The target is a terminase ATPase subunit N-terminal domain-containing protein from Komagataeibacter nataicola, and the sequence used here may be just one domain of it.

Target sequence: MMTIMNEDYRDGFVDYLITHSLLETAKKYKMSESSVVNYKNRWFTKKDHEDFKKLRKDKRQEEFMKLYYEGFSQMEIAKNMNVTRSVVTYYKQKYIDAK

The site is mostly helical. It includes a nonpolar patch at Leu22 and Phe52, a basic stretch through Arg56, Lys57 and Arg60, and a surface from Val83 to Tyr91 that mixes small side chains with aromatic rings. The binder is a 94-residue minibinder, initially without a reliably predicted position on the target.

Starting binder: MRERMRRRIEGSSRAELIRIGRFLVSLVGTSESRRAARVARRRRRELERAVRRGASREELARLVLRSLDDGFEFLPDDVPIEEFAGMFEAAAAS

Co-folded model of the target and the binder:
Amino acid sequence: MMTIMNEDYRDGFVDYLITHSLLETAKKYKMSESSVVNYKNRWFTKKDHEDFKKLRKDKRQEEFMKLYYEGFSQMEIAKNMNVTRSVVTYYKQKYIDAK
Amino acid sequence: MRERMRRRIEGSSRAELIRIGRFLVSLVGTSESRRAARVARRRRRELERAVRRGASREELARLVLRSLDDGFEFLPDDVPIEEFAGMFEAAAAS
């Protein structure tokens, strides 16, 4: 079935989605989140998938590091990042204690 | 990895199961999928209701095993599989 976006939008869509959430991308392109995933699967190269995952992982790590060095407690970090305290413990063990 | 996590759940205490279950439900809820969000809300209600009613370790284990499957199905894009495993162990140990 034909989609409503053609390939002229491809590079812009790919670049935007790599740096923005599915929801943000859905709003920008006026489509459902499931449609965003369909275009992602259609247009992302293997490298795009890898870049997407790495950038989002790095952003999450960066957010943890920022809050940690600003002096927020583990409970405050969990609340700010919308994760459980055990996830924050994991980040501390991995990115702080392992050094 | 999935089978090792299942065995860990089967051997977990009631307190460990509650922590693991809450971690898994929370992780699924951070997925950017609306379907994942609905699943996470449903699983959270089931888990917390069971905890409140004093459900057995075995019943809690069954709920947590179901949430483990959800974690694999709805693993957020920003959580590599090896980090998921580490987070799981941290929840169990805390």

All structures and rankings here are computed, and none has been checked by experiment. Each mutant is built from the running best and compared with it, and every substitution is in the binder.

## Mutant 1: D78A/M87I

Loop residue Asp78 loses its charge, and Met87 in helix 5 becomes branched. Neither has dependable contacts to begin with. The mutant ranks worse than the start. Its placement is also uncertain, so contacts cannot explain the drop.

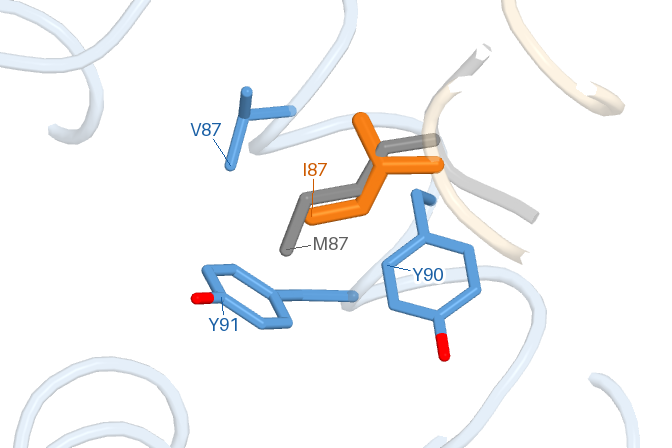
M87I beside target Val87, Tyr90 and Tyr91, with the old side chain gray, the new one orange and target residues blue. Each close-up shows one of several predicted models, with close polar atoms joined by dashes; a bond that most other predictions lack is treated as absent in the text.

## Mutant 2: R34Q/E83R

Arg34 in helix 3 becomes neutral and Glu83 in helix 5 reverses charge, both without established partners. This pair underperforms in silico, and the binder still has no settled position.

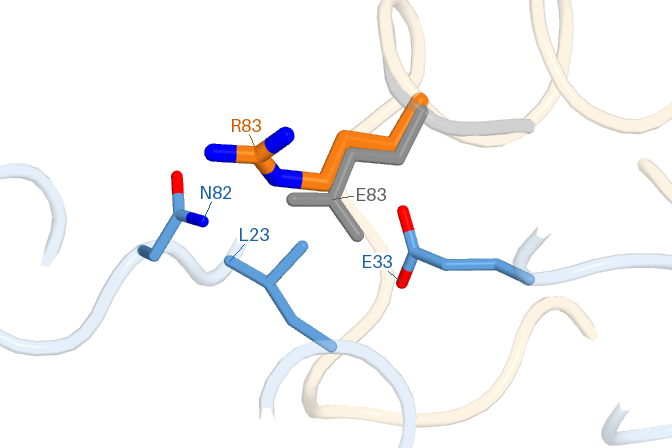
E83R near target Leu23, Glu33 and Asn82, with the old binder overlaid on the new pose.

## Mutant 3: F23I/E32M

Phe23 in helix 2 and loop residue Glu32, whose contacts are likewise unknown, give up a ring and a charge. By the model, the mutant is less likely to bind. No trustworthy interface emerges to show why.

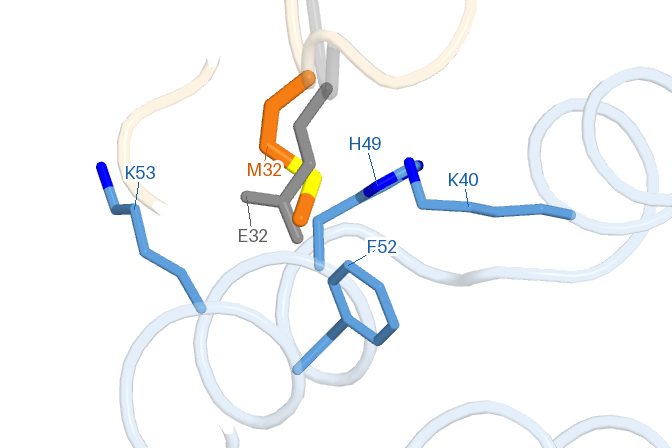
E32M near target Lys40, His49, Phe52 and Lys53, with the old binder overlaid on the new pose.

## Mutant 4: E83M

Binder Glu83, still without a known partner, becomes nonpolar. The design ranks worse and its docking remains uncertain, leaving the start as the running best.

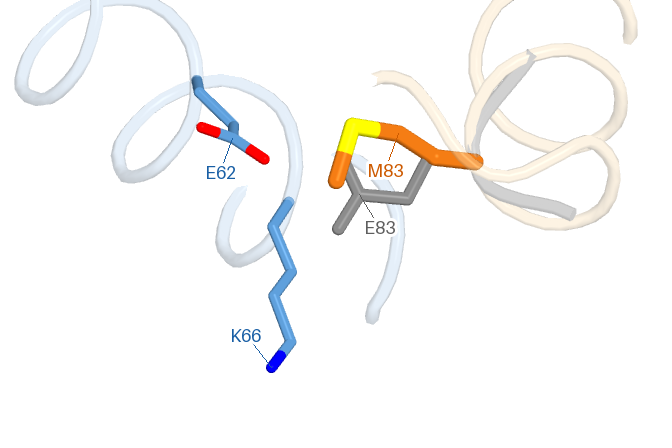
E83M near target Glu62 and Lys66, with the old binder overlaid on the new pose.

## Mutant 5: D77E/A90V

Loop residue Asp77 lengthens and Ala90 in helix 5 gains bulk; neither has assignable contacts beforehand. The mutant outperforms the start in silico and becomes the running best.

A credible interface now appears. Glu77 forms a salt bridge with target Lys40 and lies against Phe52, while Val90 rests on target Ser86, Thr89 and Tyr90. Longer reach and added nonpolar surface may both help, but their effects cannot be separated.

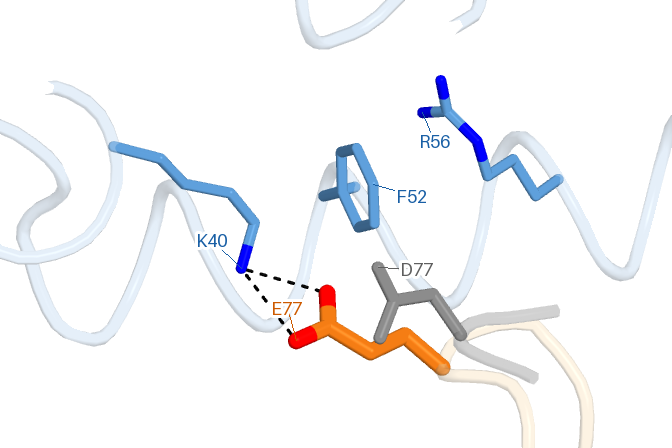
D77E with target Lys40, Phe52 and Arg56.

## Mutant 6: M87W/V90T

Met87, which lies against target Val87, Tyr90 and Tyr91, becomes a large aromatic. Val90, on target Ser86, Thr89 and Tyr90, swaps a methyl for a hydroxyl. The ranking is essentially unchanged, and neither is kept. Trp87 loses target Tyr91 and Thr90 loses Ser86, but new contacts, including binder Thr30 with target Asn82, may compensate.

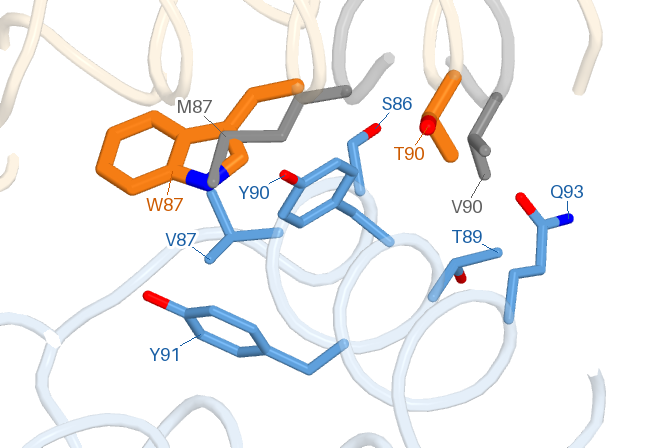
M87W/V90T with target Ser86, Val87, Thr89, Tyr90 and Tyr91.

## Mutant 7: M87H

Histidine replaces Met87 on target Val87, Tyr90 and Tyr91. The mutant is far less likely to bind, by the model, and can no longer be placed reliably. A rigid, polar ring probably suits this hydrophobic patch less well than flexible methionine.

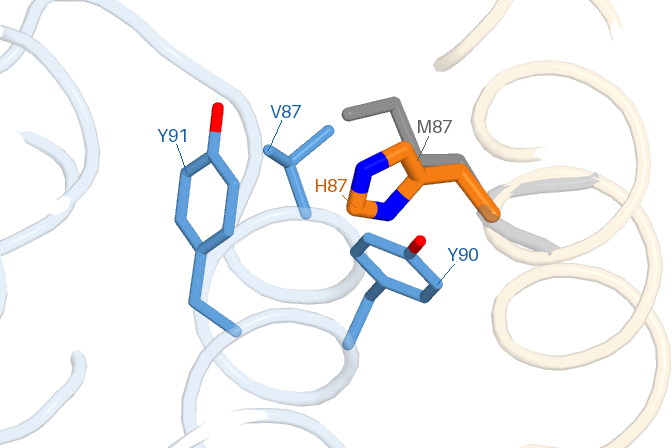
M87H overlaid on the earlier design's pose, beside target Val87, Tyr90 and Tyr91.

## Mutant 8: S26T

Ser26 in helix 2, which only grazes target Val83 and Thr84, gains a methyl group. The design ranks better, and S26T is carried forward. Thr26 sits against both residues, and binder Thr30 meets target Asn82. The methyl likely fills a small gap without sacrificing the hydroxyl.

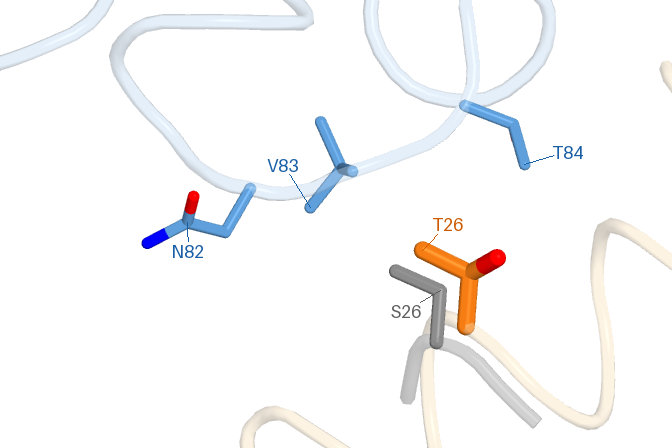
S26T with target Asn82, Val83 and Thr84.

## Mutant 9: E77Q

Glu77, paired with target Lys40 and resting on Phe52, becomes a neutral amide of similar size. It underperforms heavily in silico. Gln77 merely brushes target Lys40, Phe52 and Lys53, and neighbouring loop contacts shift. The negative charge probably helps seat this loop in basic surroundings.

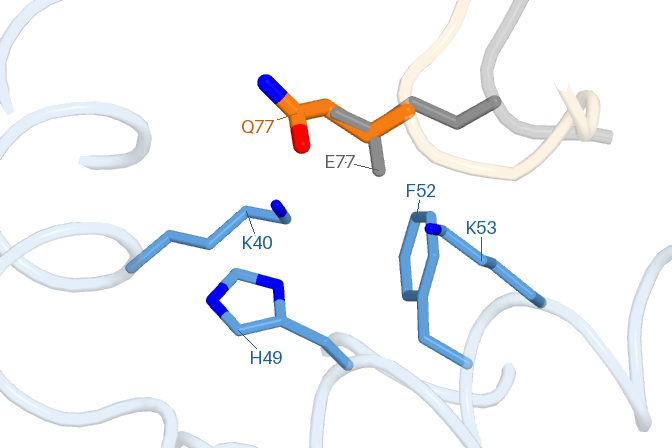
E77Q with target Lys40, His49, Phe52 and Lys53.

## Mutant 10: D78R/P80D

Two loop residues change: Asp78, which touches target Arg56 and forms a salt bridge with Arg60, and Pro80, which leans on target Lys57. The pair ranks far worse. Asp80 gains a salt bridge to Lys57, but Arg78 brings positive charge close to Arg60, and that repulsion plausibly outweighs the gain.

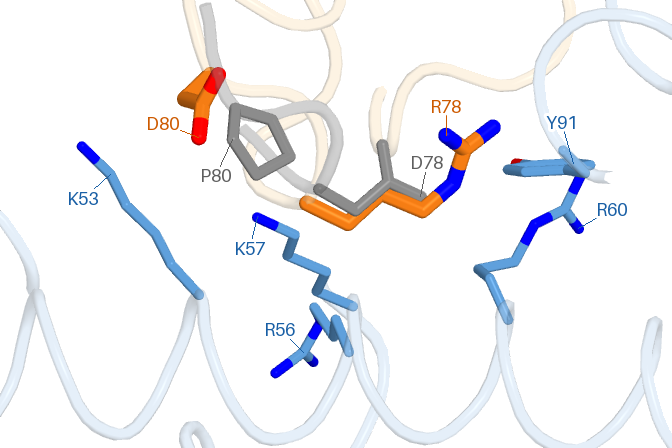
D78R/P80D with target Lys53, Arg56, Lys57 and Arg60.

## Mutant 11: E32T

Glu32, lying against target Leu22, becomes short and neutral. By the model, binding is less likely. Thr32 only skims target Ser21, Leu22 and Glu33, suggesting that glutamate's reach, and perhaps its charge, matters here.

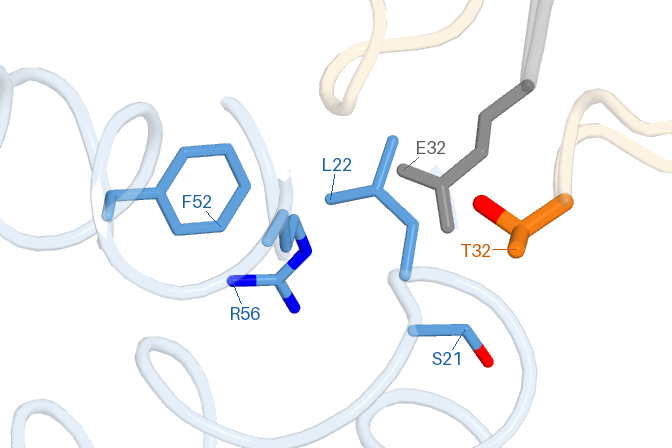
E32T with target Ser21, Leu22, Phe52 and Arg56.

## Mutant 12: P80D

Pro80, against target Lys57, becomes aspartate, this time with binder Asp78 intact. The mutant outperforms the running best in silico and replaces it. Asp80 forms a salt bridge with Lys57, apparently worth more than the contacts lost with target Asn82 and Tyr95. This also identifies D78R as the harmful half of mutant 10, where it masked a useful substitution.

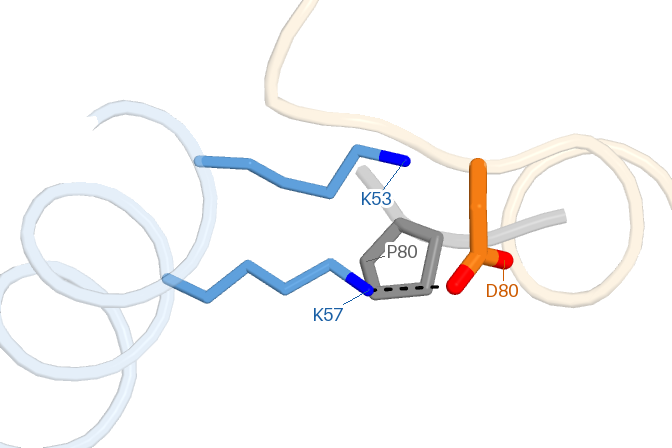
P80D with target Lys53 and Lys57.

## Mutant 13: D80E

Asp80, the partner of target Lys57, grows by one methylene. The ranking holds about level, so aspartate stays. Glu80 hardly contacts Lys57, which suggests that negative charge nearby may matter more than one exact salt bridge.

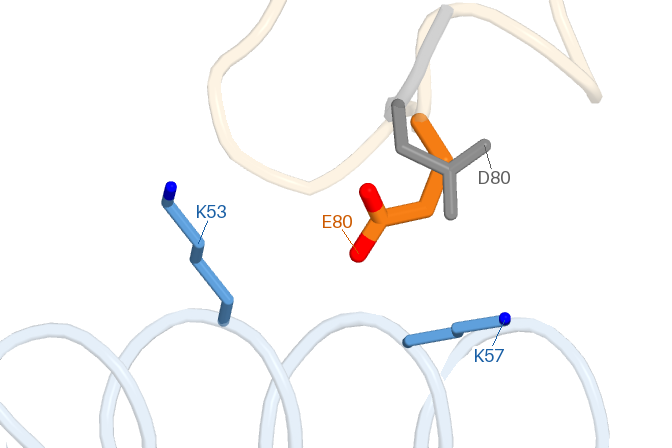
D80E with target Lys53 and Lys57.

## Mutant 14: E32S/M87Y

Serine replaces Glu32, which now pairs with target Arg56 as well as touching Leu22. Tyrosine replaces Met87 on target Val87, Tyr90 and Tyr91. This mutant ranks far worse.

Ser32 loses the salt bridge and makes only glancing contacts, while Tyr87 loses target Tyr91. Mutant 6 tolerates that same Tyr91 loss, so suspicion leans toward position 32, though neither substitution is isolated.

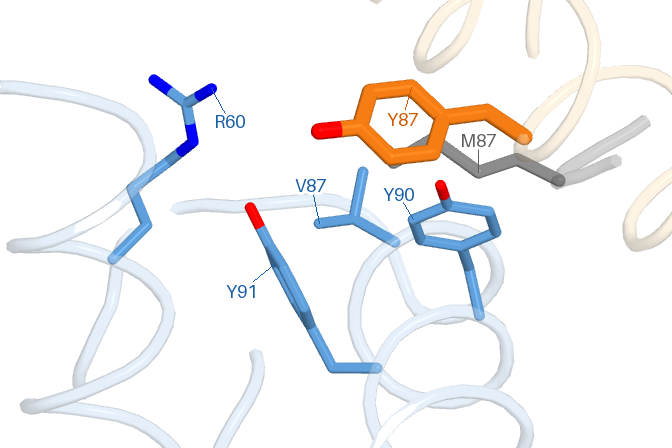
M87Y with target Arg60, Val87, Tyr90 and Tyr91.

## Mutant 15: S12M/T30M

Methionine replaces both Ser12, a loop residue with no consistent target contact, and Thr30 in helix 2, which just reaches target Asn82. The model finds this design more likely to bind, and both substitutions are kept.

Met30 lies against target Arg60 and Val83, while Met12 still has no steady partner, making Met30's reach the likelier, though unproven, cause. Binder Glu32 adds a hydrogen bond to the backbone of target Leu22, and binder Arg34 meets target Leu23. Glu77 loses its bridge to target Lys40, so that particular pairing seems dispensable.

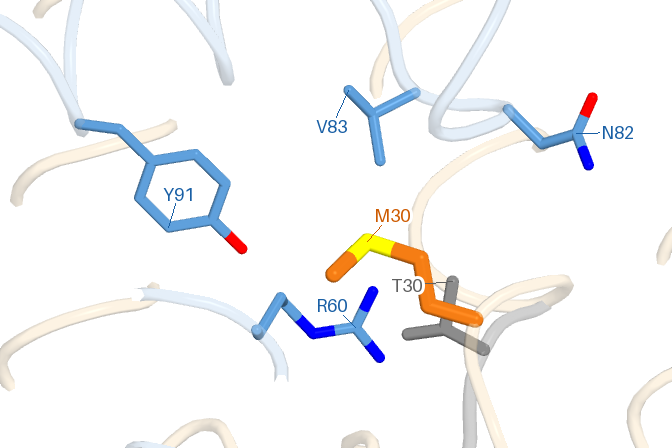
T30M with target Arg60, Asn82, Val83 and Tyr91.

## Mutant 16: F23A

Phe23, whose ring rests on target Val87, is cut back to a methyl. In silico, the mutant underperforms by a wide margin. Ala23 loses Val87 and scarcely reaches target Thr84 and Ser86, probably leaving a gap in the hydrophobic packing.

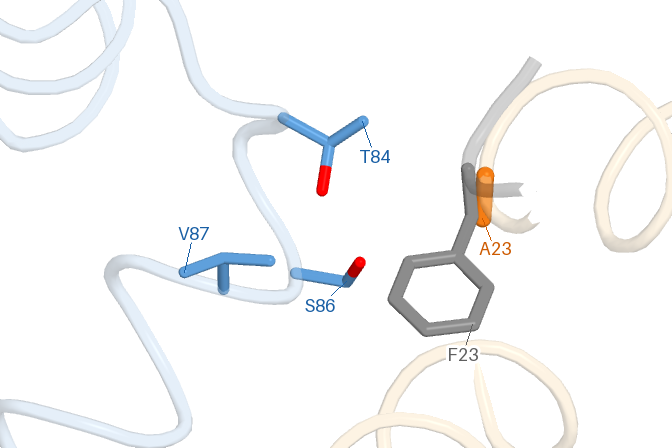
F23A with target Thr84, Ser86 and Val87.

## Mutant 17: E32M/E77D

Glu32, which engages target Ser21, Leu22 and Arg56, becomes nonpolar, while Glu77, now on target Leu22 and Phe52, shortens. Binding is far less likely, by the model.

Met32 touches target Leu22, Phe52 and Arg56 but lacks glutamate's hydrogen bond and salt bridge. Asp77 keeps Phe52 and pairs with target Lys40, yet loses Leu22. Either the lost polar bonds or the shorter reach could be responsible.

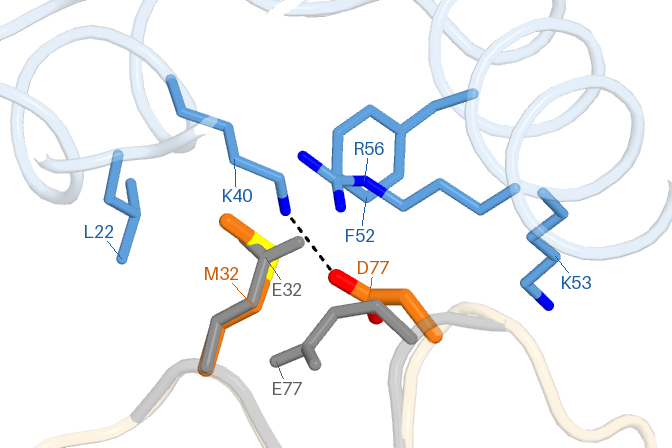
E32M/E77D near target Leu22, Lys40, Phe52 and Arg56, with the old binder overlaid on the new pose.

## Mutant 18: V39I

Val39 in helix 3, which has no lasting target contact, gains one carbon. The design ranks about the same and is not adopted. Ile39 also stays off the interface, the likely reason it matters so little.

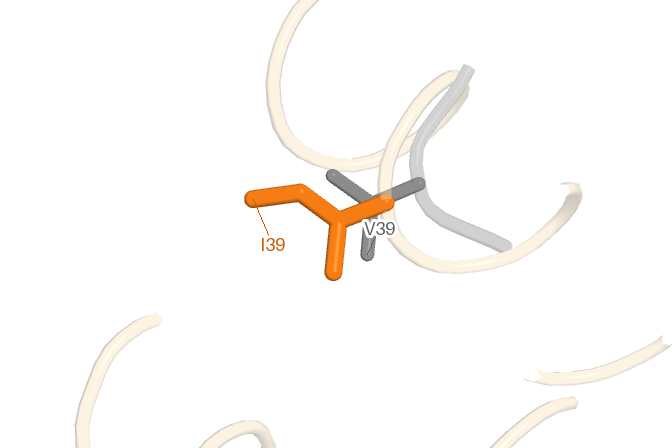
V39I, with no target residue close enough to draw.

## Mutant 19: D78L

Leucine replaces Asp78, which nestles among target Arg56, Lys57 and Arg60, with a backbone hydrogen bond to Lys57 and a salt bridge to Arg60. The mutant ranks far worse. Leu78 retains only Arg56, and binder Glu83 trades its bridges to target Lys57 and Lys94 for Arg60. Together with D78R, this suggests that the basic stretch needs an acid here.

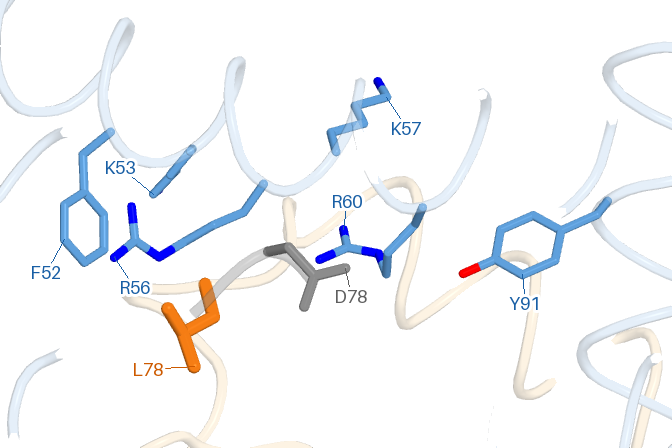
D78L with target Arg56, Lys57, Arg60 and their neighbours.

## What the predictions favor

The overall best is mutant 15, carrying S12M/S26T/T30M/D77E/P80D/A90V. It ranks far better than the start and has a confidently predicted interface.

Final binder: MRERMRRRIEGMSRAELIRIGRFLVTLVGMSESRRAARVARRRRRELERAVRRGASREELARLVLRSLDDGFEFLPEDVDIEEFAGMFEVAAAS

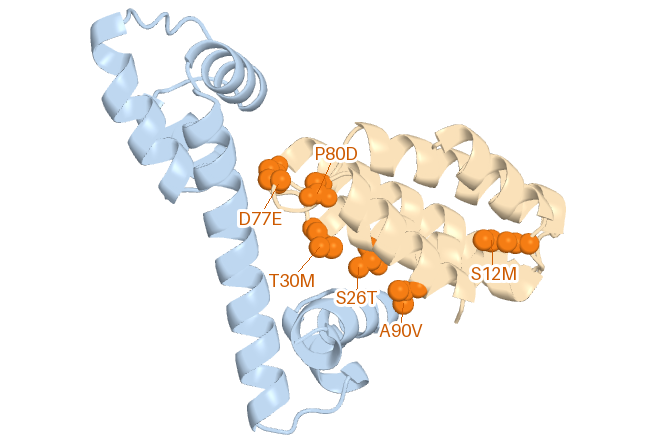
The final complex, with the target pale blue, the binder pale orange and side chains that differ from the start as orange spheres.

The predictions favor acids facing the target's basic residues: binder Glu32 at Arg56, Asp78 at Arg60, Asp80 at Lys57, and Glu83 at Lys57 and Lys94. Position 80 accepts either acid. Glutamate appears preferable at binder positions 32 and 77, where it combines charge with enough length to lie against target Leu22.

They also favor close nonpolar packing from target Val83 to Tyr91. On the binder, that means a bulky ring at 23, threonine's methyl at 26 and flexible methionine at 87. Met30 and Val90 extend this packing, although each is tested only alongside another substitution.

The changes to avoid in the binder are a positive or nonpolar residue at 78, a neutral amide at 77, a short neutral side chain at 32, histidine at 87 and truncation of Phe23.